Student: The target is a DUF3006 family protein from Clostridia: MKIVVGEVMENVIVCESDRETLRLPRELFPRRVFPGDAADYEDGKVTMWDEEQQVEEEQVAMLFKMLM

The starting antibody Fv, numbered sequentially along each chain, is: VH: QVQLVQSGAEVKKPGASVKVSCKASGYRFTRRAMHWVRQAPGQGLEWMGETFLLLGTTTYNEKFKGKATMTRDTSTSTAYMELSSLRSEDTAVYYCTIILGITLGLRYWGQGTLVTVSS VL: DIVMTQTPLSLSVTPGQPASISCRSSQSLLNSNGINLLEWYLQKPGQSPKLLIYKASKRASGVPDRFSGSGSGTGFTLKISRVEAEDVGVYYCFQSLQLPYTFGGGTKLEIK

A model of the two together, with the target as the first chain:
């Protein structure tokens, strides 16, 4: 599922999904992670989105807002 | 640590333009949209629009189309809002702010920029 | 546009007493996942707004336990169990379900 980093703490990363707030172990994330970074969380593993995935999401979001 | 630092107060005459800046730090600038909110003196908050900072595309509150132009410079991590054809009714504090995540709310706010329009 | 109506417009509260602020939306604020996209903000005198509550009932980081949010759909309430002097300011509800995003008109809290 998609998550977005909200708060970066020493041992915990606070994340949001569409449905819930998650508190995840810091060690699941790369050393450089910032508030607002997007990732996939699946089977206890975090995979950070790259810039291409962010571009695709932004384009889809803009199209959706334009059609509504 | 996320920080949004806005440009200083401006005093303008009717018919002029003003460009407010909002410099961001402590997060990946292009990963989140920048929102602008205004507050006229003694009044409530009003959402003006958002710029998707990666592509530079903006969705405006219809009320502010033609009045506001929202842009950004990714090389300096700075968002801008320009107000054109200023009138006394445009006197307000203007805030930049970001939503982190889909549902986390407007978590980080700039300090606000007072724009005063007087003849 | 979704109209957000707050009541009361102002209230004056003795320190240590509870306070309750209501927000009503012209349309349901539930998204397709059953989440209320309703937030509460406090703007203290001379300051930028600060997020208190998101998803109708979740406290933002650093917000004291005396603040709580409740409600669903079109009716929402912010409660302060014991008002303190630092709680003075204007409270706004906000919806982020549908463009344009809209704030309530605000509720001013004062200390008696």
């Amino acid at each position: 599922m998609k998550i977005v980093v909200g708060e970066v703490m020493e041992n915990v990363i606070v994340c949001e999904s569409d449905r819930e707030t998650l508190r995840l172990p810091r060690e699941l994330f790369p050393r450089r992670v910032f508030p607002g970074d997007a990732a996939d969380y699946e089977d206890g593993k975090v995979t950070m989105w790259d810039e291409e995935q962010q571009v695709e999401e932004e384009q889809v979001a803009m199209l959706f807002k334009m059609l509504m | 640590q996320v920080q949004l630092v806005q440009s200083g107060a401006e005093v303008k005459k009717p018919g002029a333009s003003v460009k407010v800046s909002c410099k961001a730090s402590g997060y990946r600038f292009t990963r989140r949209a920048m929102h602008w909110v205004r507050q006229a003196p003694g009044q409530g908050l009003e959402w003006m629009g958002e710029t998707f900072l990666l592509l530079g595309t903006t969705t405006y509150n219809e009320k502010f189309k033609g009045k506001a132009t929202m842009t950004r410079d990714t090389s300096t991590s700075t968002a801008y809002m320009e107000l054109s054809s200023l009138r006394s009714e445009d006197t307000a504090v203007y805030y930049c702010t970001i939503i982190l995540g889909i549902t986390l709310g407007l978590r980080y706010w700039g300090q606000g920029t007072l724009v005063t329009v007087s003849s | 546009d979704i109209v957000m109506t707050q009541t009361p417009l102002s209230l004056s509260v003795t320190p240590g007493q509870p306070a309750s602020i209501s927000c009503r939306s012209s349309q349901s604020l539930l998204n397709s996942n059953g989440i209320n996209l309703l937030e509460w903000y406090l703007q203290k005198p001379g300051q930028s707004p600060k997020l208190l509550i998101y998803k109708a009932s979740k406290r933002a980081s650093g917000v004291p336990d005396r603040f709580s949010g409740s409600g669903s759909g079109t009716g929402f309430t912010l409660k302060i169990s014991r008002v303190e002097a630092e709680d003075v300011g204007v409270y706004y509800c906000f919806q982020s379900l549908q463009l344009p995003y809209t704030f309530g008109g605000g509720t001013k809290l004062e200390i008696k």

Tutor: Every structure and outcome here is computed, and none has been confirmed by experiment.

Student: Is light-chain Asn33Asp with Ile35Tyr and Tyr54Phe predicted to be favourable or unfavourable for binding?

Tutor: Neither; it looks neutral, so the starting design remains the incumbent. Neither antibody settles into a reliable pose, which leaves no contacts to interpret.

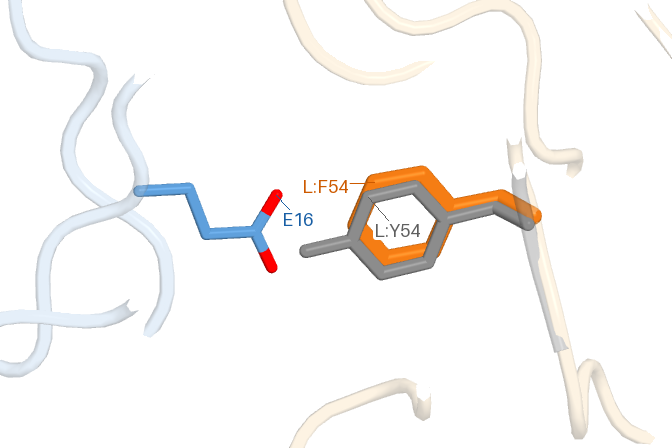
Light-chain Tyr54Phe near target Glu16, with the old binder laid onto the new pose, the old side chain gray, the new one orange and target residues blue. Each close-up shows one of several predicted models, with close polar atoms joined by dashes; the text goes by what most predictions agree on, which may be fewer bonds.

Student: Can heavy-chain Arg31Met with Leu100His be regarded as beneficial for engaging the target?

Tutor: No, it is predicted to be detrimental, and the incumbent stays. CDR-H1 loses a charge and CDR-H3 a hydrophobic side chain, but the pose is still too uncertain to supply a reason.

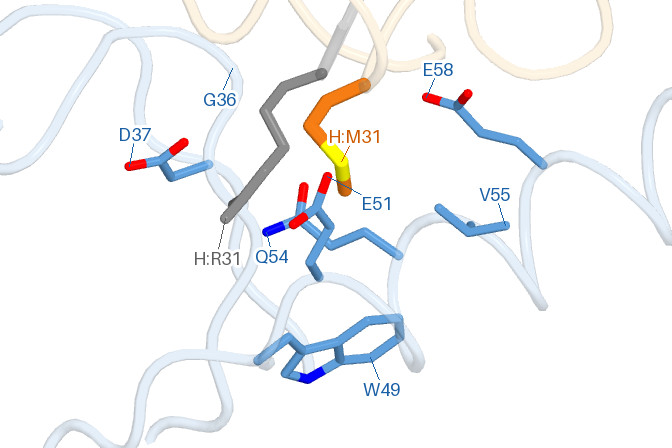
Heavy-chain Arg31Met with target Asp37, Trp49, Glu51 and Gln54.

Student: Does the light-chain Asn33Glu and Leu99Phe variant hold the target more tightly?

Tutor: Seemingly yes, by a large predicted margin, and it becomes the incumbent. A definite pose emerges. Phe99 in CDR-L3 rests against target Met62, Lys65 and Met66, and forms a backbone-to-backbone hydrogen bond with Lys65. Glu33 in CDR-L1 lies near the target's like-charged Asp18. An aromatic ring suits those methionines, so Phe99 is the likelier contributor, though the replacements come together.

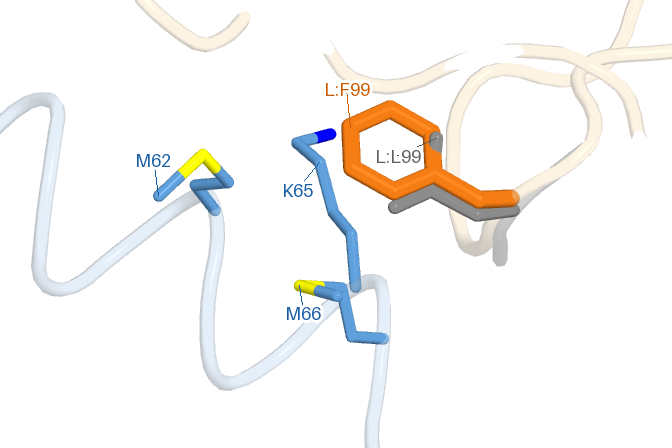
Light-chain Leu99Phe with target Met62, Lys65 and Met66, the old binder laid onto the new pose.

Student: True or false: with heavy-chain Phe52His and Leu104Met plus light-chain Gln98Leu, predicted binding falls below the incumbent's.

Tutor: False; it improves, and this design takes over. His52 in CDR-H2 keeps target Val55 but lets go of Glu58. Met104 covers target Val4 and Glu16 as leucine did, while Leu98 keeps target Lys65 and loses Met68. Heavy-chain Leu55 now reaches target Val55, but these shifts do not clearly explain the gain.

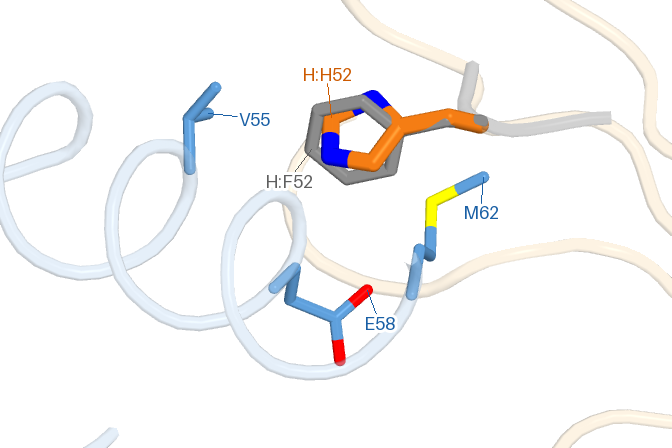
Heavy-chain Phe52His with target Val55, Glu58 and Met62.

Student: Is heavy-chain Tyr27Asp with Leu54Trp expected to be favourable or unfavourable?

Tutor: Strongly unfavourable, so the incumbent stands. Tyr27 grazes target Phe34 and Pro35, whereas aspartate finds no lasting partner. Trp54 keeps target Val55 but loses Glu51. Heavy-chain Arg31 gains a salt bridge to target Glu51, yet its hydrogen bond to the target's Trp49 backbone goes, as does heavy-chain Thr30's to Glu51. CDR-H1 appears to be unsettled.

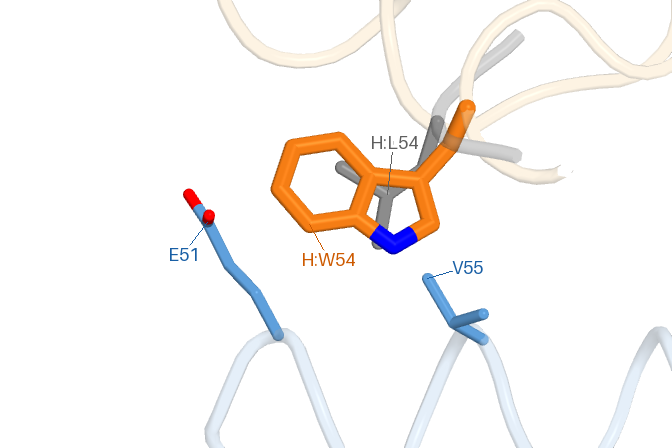
Heavy-chain Leu54Trp with target Glu51 and Val55.

Student: Would heavy-chain Arg28Ser and Arg31Glu with light-chain Leu97Glu benefit engagement?

Tutor: No, the prediction is far worse, and the design is dropped. The pose itself becomes unreliable. In the incumbent, Arg28 forms a salt bridge with target Asp37, Arg31 lies against target Glu51 and hydrogen-bonds to Gln54, and Leu97 only brushes target Lys65. Removing positive charge and adding negative charge plausibly suits this acidic surface badly.

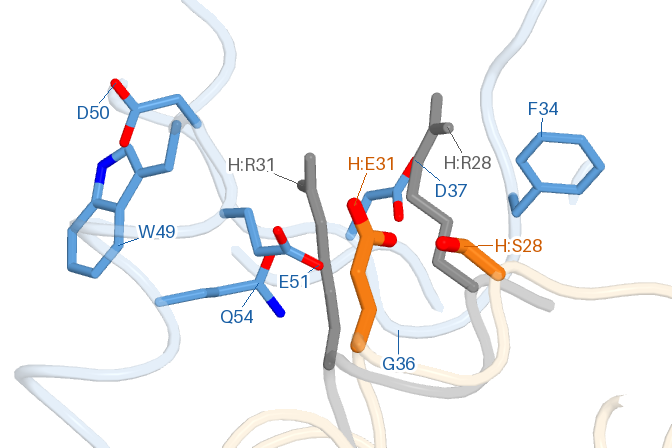
Heavy-chain Arg31Glu and Arg28Ser with target Asp37, Glu51 and Gln54, the variant laid onto the earlier pose.

Student: Do heavy-chain Thr30Ser and Arg32Ser with light-chain Ile35Val tighten the grip?

Tutor: Seemingly not; the modelled grip loosens greatly, and the incumbent remains. Ser30 loses threonine's hydrogen bond to target Glu51. Ser32 loses arginine's salt bridge to target Glu58 and its bond to the Gly36 backbone. Val35 only skims target Asp18, where isoleucine sat snugly. Each side chain shrinks, probably leaving the target out of reach.

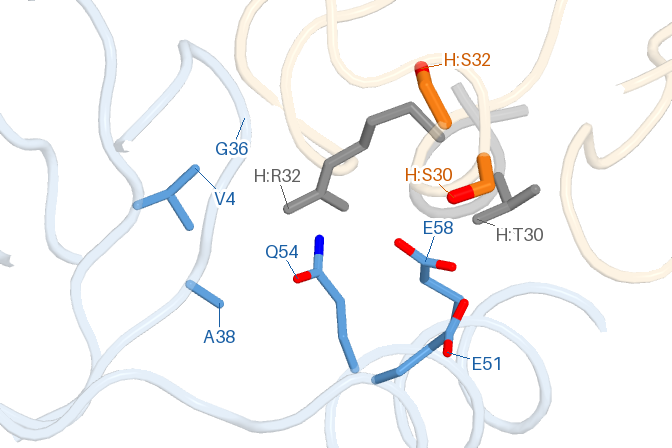
Heavy-chain Arg32Ser and Thr30Ser with target Gly36, Glu51 and Glu58.

Student: True or false: heavy-chain Thr30Ser with light-chain Lys55Ala and Leu98Met weakens predicted binding.

Tutor: True, so the incumbent is kept. Here Ser30 preserves the bond to target Glu51, and Met98 adds target Met68 to its Lys65 contact. However, Ala55 in CDR-L2 cannot reproduce lysine's hydrogen bonds to the backbone of target Ser17 and Asp18, which is the most plausible cost.

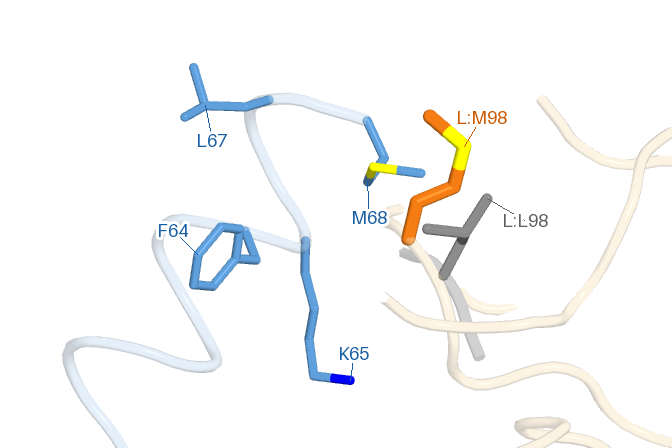
Light-chain Leu98Met with target Lys65 and Met68.

Student: How do the predictions judge heavy-chain Tyr27Gln, Arg31Pro and Ile102Leu?

Tutor: Very unfavourably, and nothing carries forward. Gln27 only grazes target Pro35, while Leu102 keeps target Glu57 and Ala61 and adds Glu58. Pro31 cannot donate arginine's hydrogen bonds to target Trp49 and Gln54, and heavy-chain Arg28 loses contacts too. Proline may distort CDR-H1 as well as removing its charge.

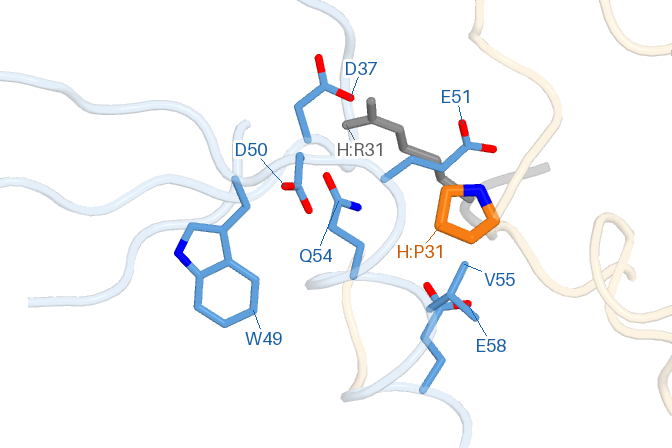
Heavy-chain Arg31Pro with target Trp49, Glu51 and Gln54.

Student: Can light-chain Leu37Gly with Lys55Arg be called beneficial?

Tutor: No, it is computed to be detrimental, leaving the incumbent in place. Gly37 gives up a faint contact with target Lys65. Arg55 bonds to the backbone of target Ser17 but no longer Asp18. Keeping the charge may not preserve lysine's geometry, although glycine could also loosen CDR-L1.

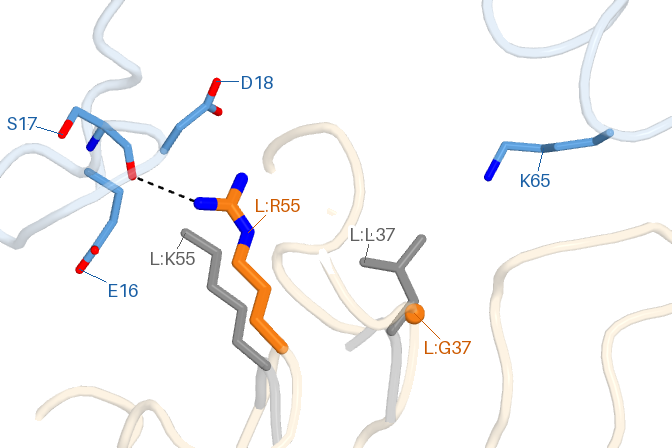
Light-chain Lys55Arg and Leu37Gly with target Ser17, Asp18 and Lys65.

Student: Does the variant with heavy-chain Arg31Asn and Leu100Phe plus light-chain Ser61Arg hold on more tightly?

Tutor: Seemingly not; its predicted hold is much weaker, and it is set aside. Phe100 covers target Pro35 and Gly36 as leucine does, and Arg61 turns a hydrogen bond with target Glu7 into a salt bridge. Asn31, though, keeps only glancing contacts and loses the bonds to target Trp49 and Gln54. Suspicion again falls on losing Arg31.

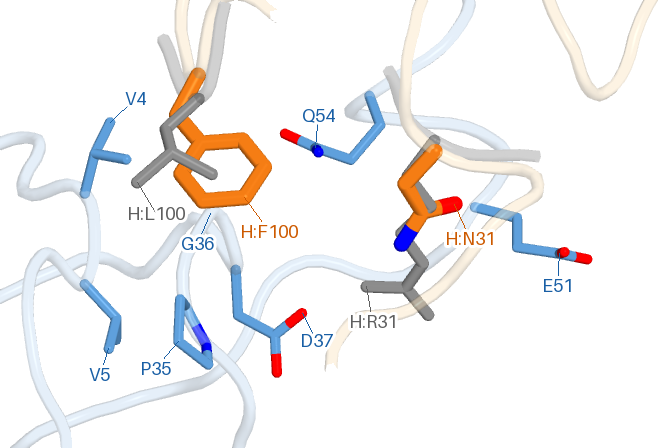
Heavy-chain Arg31Asn and Leu100Phe with target Pro35, Gly36, Glu51 and Gln54.

Student: True or false: with heavy-chain Arg32His and Leu54Gln, the antibody is expected to bind less well.

Tutor: False; it is expected to bind better and is the new incumbent. His32 lies against target Gly36, giving up the backbone hydrogen bond and the salt bridge to Glu58. Gln54 keeps target Val55 but loses Glu51. Those losses cannot explain a gain, but they suggest the bridge is dispensable. Perhaps histidine fills space that serine leaves empty.

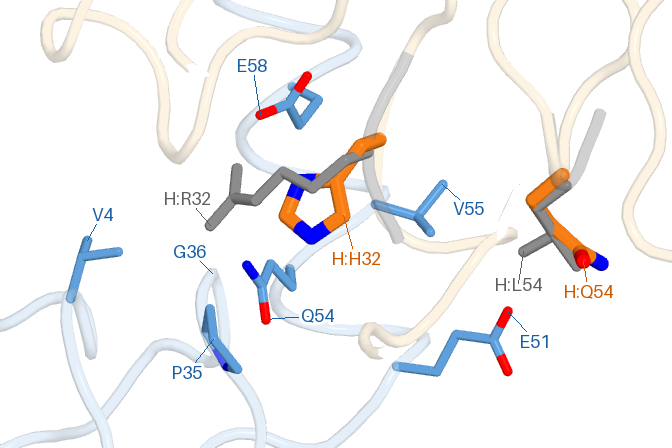
Heavy-chain Arg32His and Leu54Gln with target Gly36, Glu51, Val55 and Glu58.

Student: Is heavy-chain Tyr27Asp with light-chain Leu37Ile favourable or unfavourable in the model?

Tutor: Markedly unfavourable; the incumbent holds. Asp27 does contact target Phe34, while Ile37 loses the faint touch on target Lys65. As in the earlier Asp27 design, heavy-chain Val2, Thr30 and Arg31 lose their links to target Pro35, Glu51 and Trp49, respectively. That repetition suggests Tyr27 supports the loop's shape.

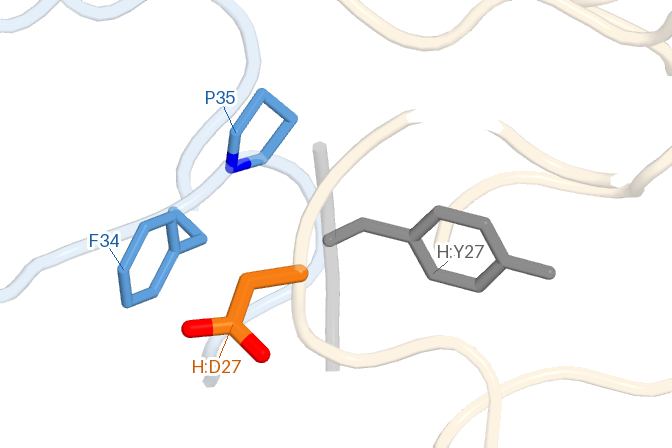
Heavy-chain Tyr27Asp with target Phe34 and Pro35.

Student: Would light-chain Phe99Met with Tyr101Leu count as beneficial?

Tutor: Yes, it is predicted to be beneficial and becomes the incumbent. Met99 retains its backbone bond and packing with target Lys65 but releases Met62 and Met66, so the ring looks unnecessary. Leu101 loses tyrosine's hydrogen bond to Lys65. The gain may lie in CDR-H1, where Ala33 acquires a backbone hydrogen bond with target Glu58, and Arg31 exchanges its bond to target Trp49 for a salt bridge to Asp37.

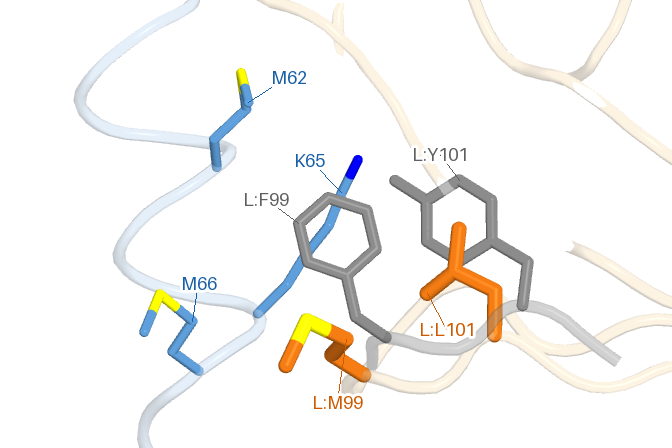
Light-chain Phe99Met and Tyr101Leu with target Met62, Lys65 and Met66.

Student: Does heavy-chain Gly101Glu with light-chain Tyr54His and Ser96Arg give a firmer hold?

Tutor: Seemingly not; the prediction drops sharply, and the incumbent stays. No dependable pose remains. Gly101 lies beside target Val4, where glutamate may not fit. Tyr54 hydrogen-bonds to target Glu16, which the shorter histidine may miss. Arg96 could bring positive charge near target Lys65. Any of these might be responsible.

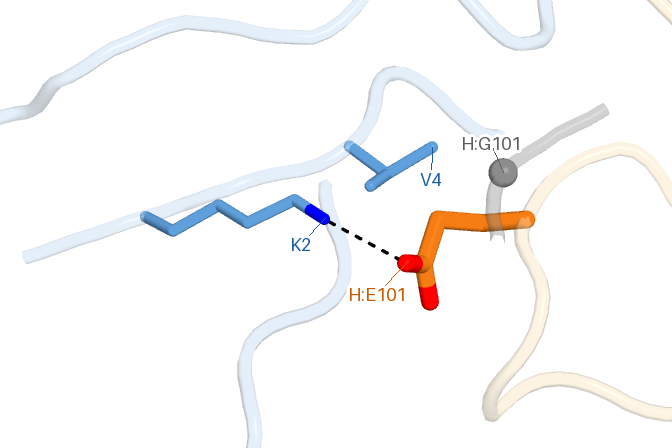
Heavy-chain Gly101Glu with target Lys2 and Val4.

Student: True or false: heavy-chain Arg31Ser with light-chain Met99Gln lowers predicted binding.

Tutor: True, and the design is not kept. Gln99 reproduces methionine's contacts with target Lys65. Ser31 still touches target Gln54 but loses the hydrogen bond to it, the packing against Glu51 and the salt bridge to Asp37. That points toward position 31 needing arginine's length and charge.

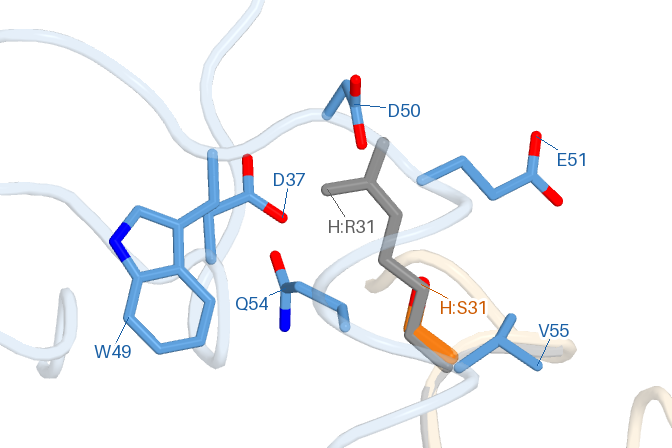
Heavy-chain Arg31Ser with target Asp37, Glu51 and Gln54.

Student: Is heavy-chain His32Arg with Met104Lys predicted to be favourable or unfavourable?

Tutor: Highly unfavourable, so the incumbent is unchanged. Arg32 regains its bond to the target's Gly36 backbone. Lys104 loses methionine's contacts with target Val4 and Glu16, and heavy-chain Ile102 slips off target Glu58 and Ala61. Since earlier incumbents tolerate Arg32, a charge beside hydrophobic Val4 is the likelier problem.

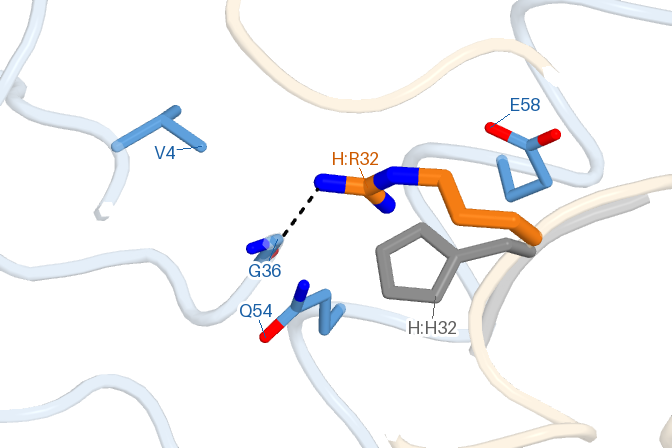
Heavy-chain His32Arg with target Gly36, Gln54 and Glu58.

Student: Which design is best overall?

Tutor: The one carrying heavy-chain Arg32His, Phe52His, Leu54Gln and Leu104Met with light-chain Asn33Glu, Gln98Leu, Leu99Met and Tyr101Leu. It has a well-defined pose and is predicted to bind far better than the start: VH: QVQLVQSGAEVKKPGASVKVSCKASGYRFTRHAMHWVRQAPGQGLEWMGETHLQLGTTTYNEKFKGKATMTRDTSTSTAYMELSSLRSEDTAVYYCTIILGITMGLRYWGQGTLVTVSS VL: DIVMTQTPLSLSVTPGQPASISCRSSQSLLNSEGINLLEWYLQKPGQSPKLLIYKASKRASGVPDRFSGSGSGTGFTLKISRVEAEDVGVYYCFQSLLMPLTFGGGTKLEIK

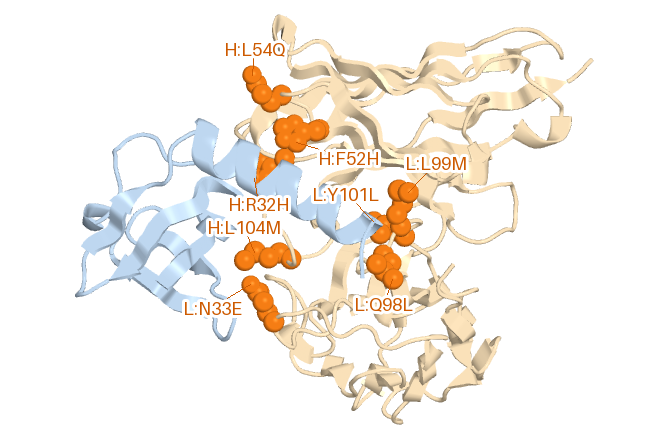
The final complex, with the target pale blue, the binder pale orange and side chains that differ from the start as orange spheres.

Student: What does this target want from a binder?

Tutor: Replacements always come in groups, so individual preferences are inferences. On the heavy chain, the predictions favour arginines at 28 and 31 facing target Asp37, with a hydroxyl at 30 for target Glu51. They favour His32 against target Gly36, and His52 along the helix from target Val55 to Met62. CDR-H3 does well with hydrophobic side chains: Leu100 over target Pro35, Ile102 by Ala61 and Met104 by Val4.

On the light chain, they favour Tyr54 and Lys55 as hydrogen-bond donors to target Glu16 and the Asp18 backbone. Leu98 and Met99 sit against target Lys65, with position 99 also bonding through its backbone.

They disfavour designs that replace heavy-chain Tyr27 or Arg31, shrink heavy-chain position 32 to serine, or add charge at heavy-chain 101 or 104. An extra salt bridge does not by itself secure better predicted binding, especially when CDR-H1 loses its hold.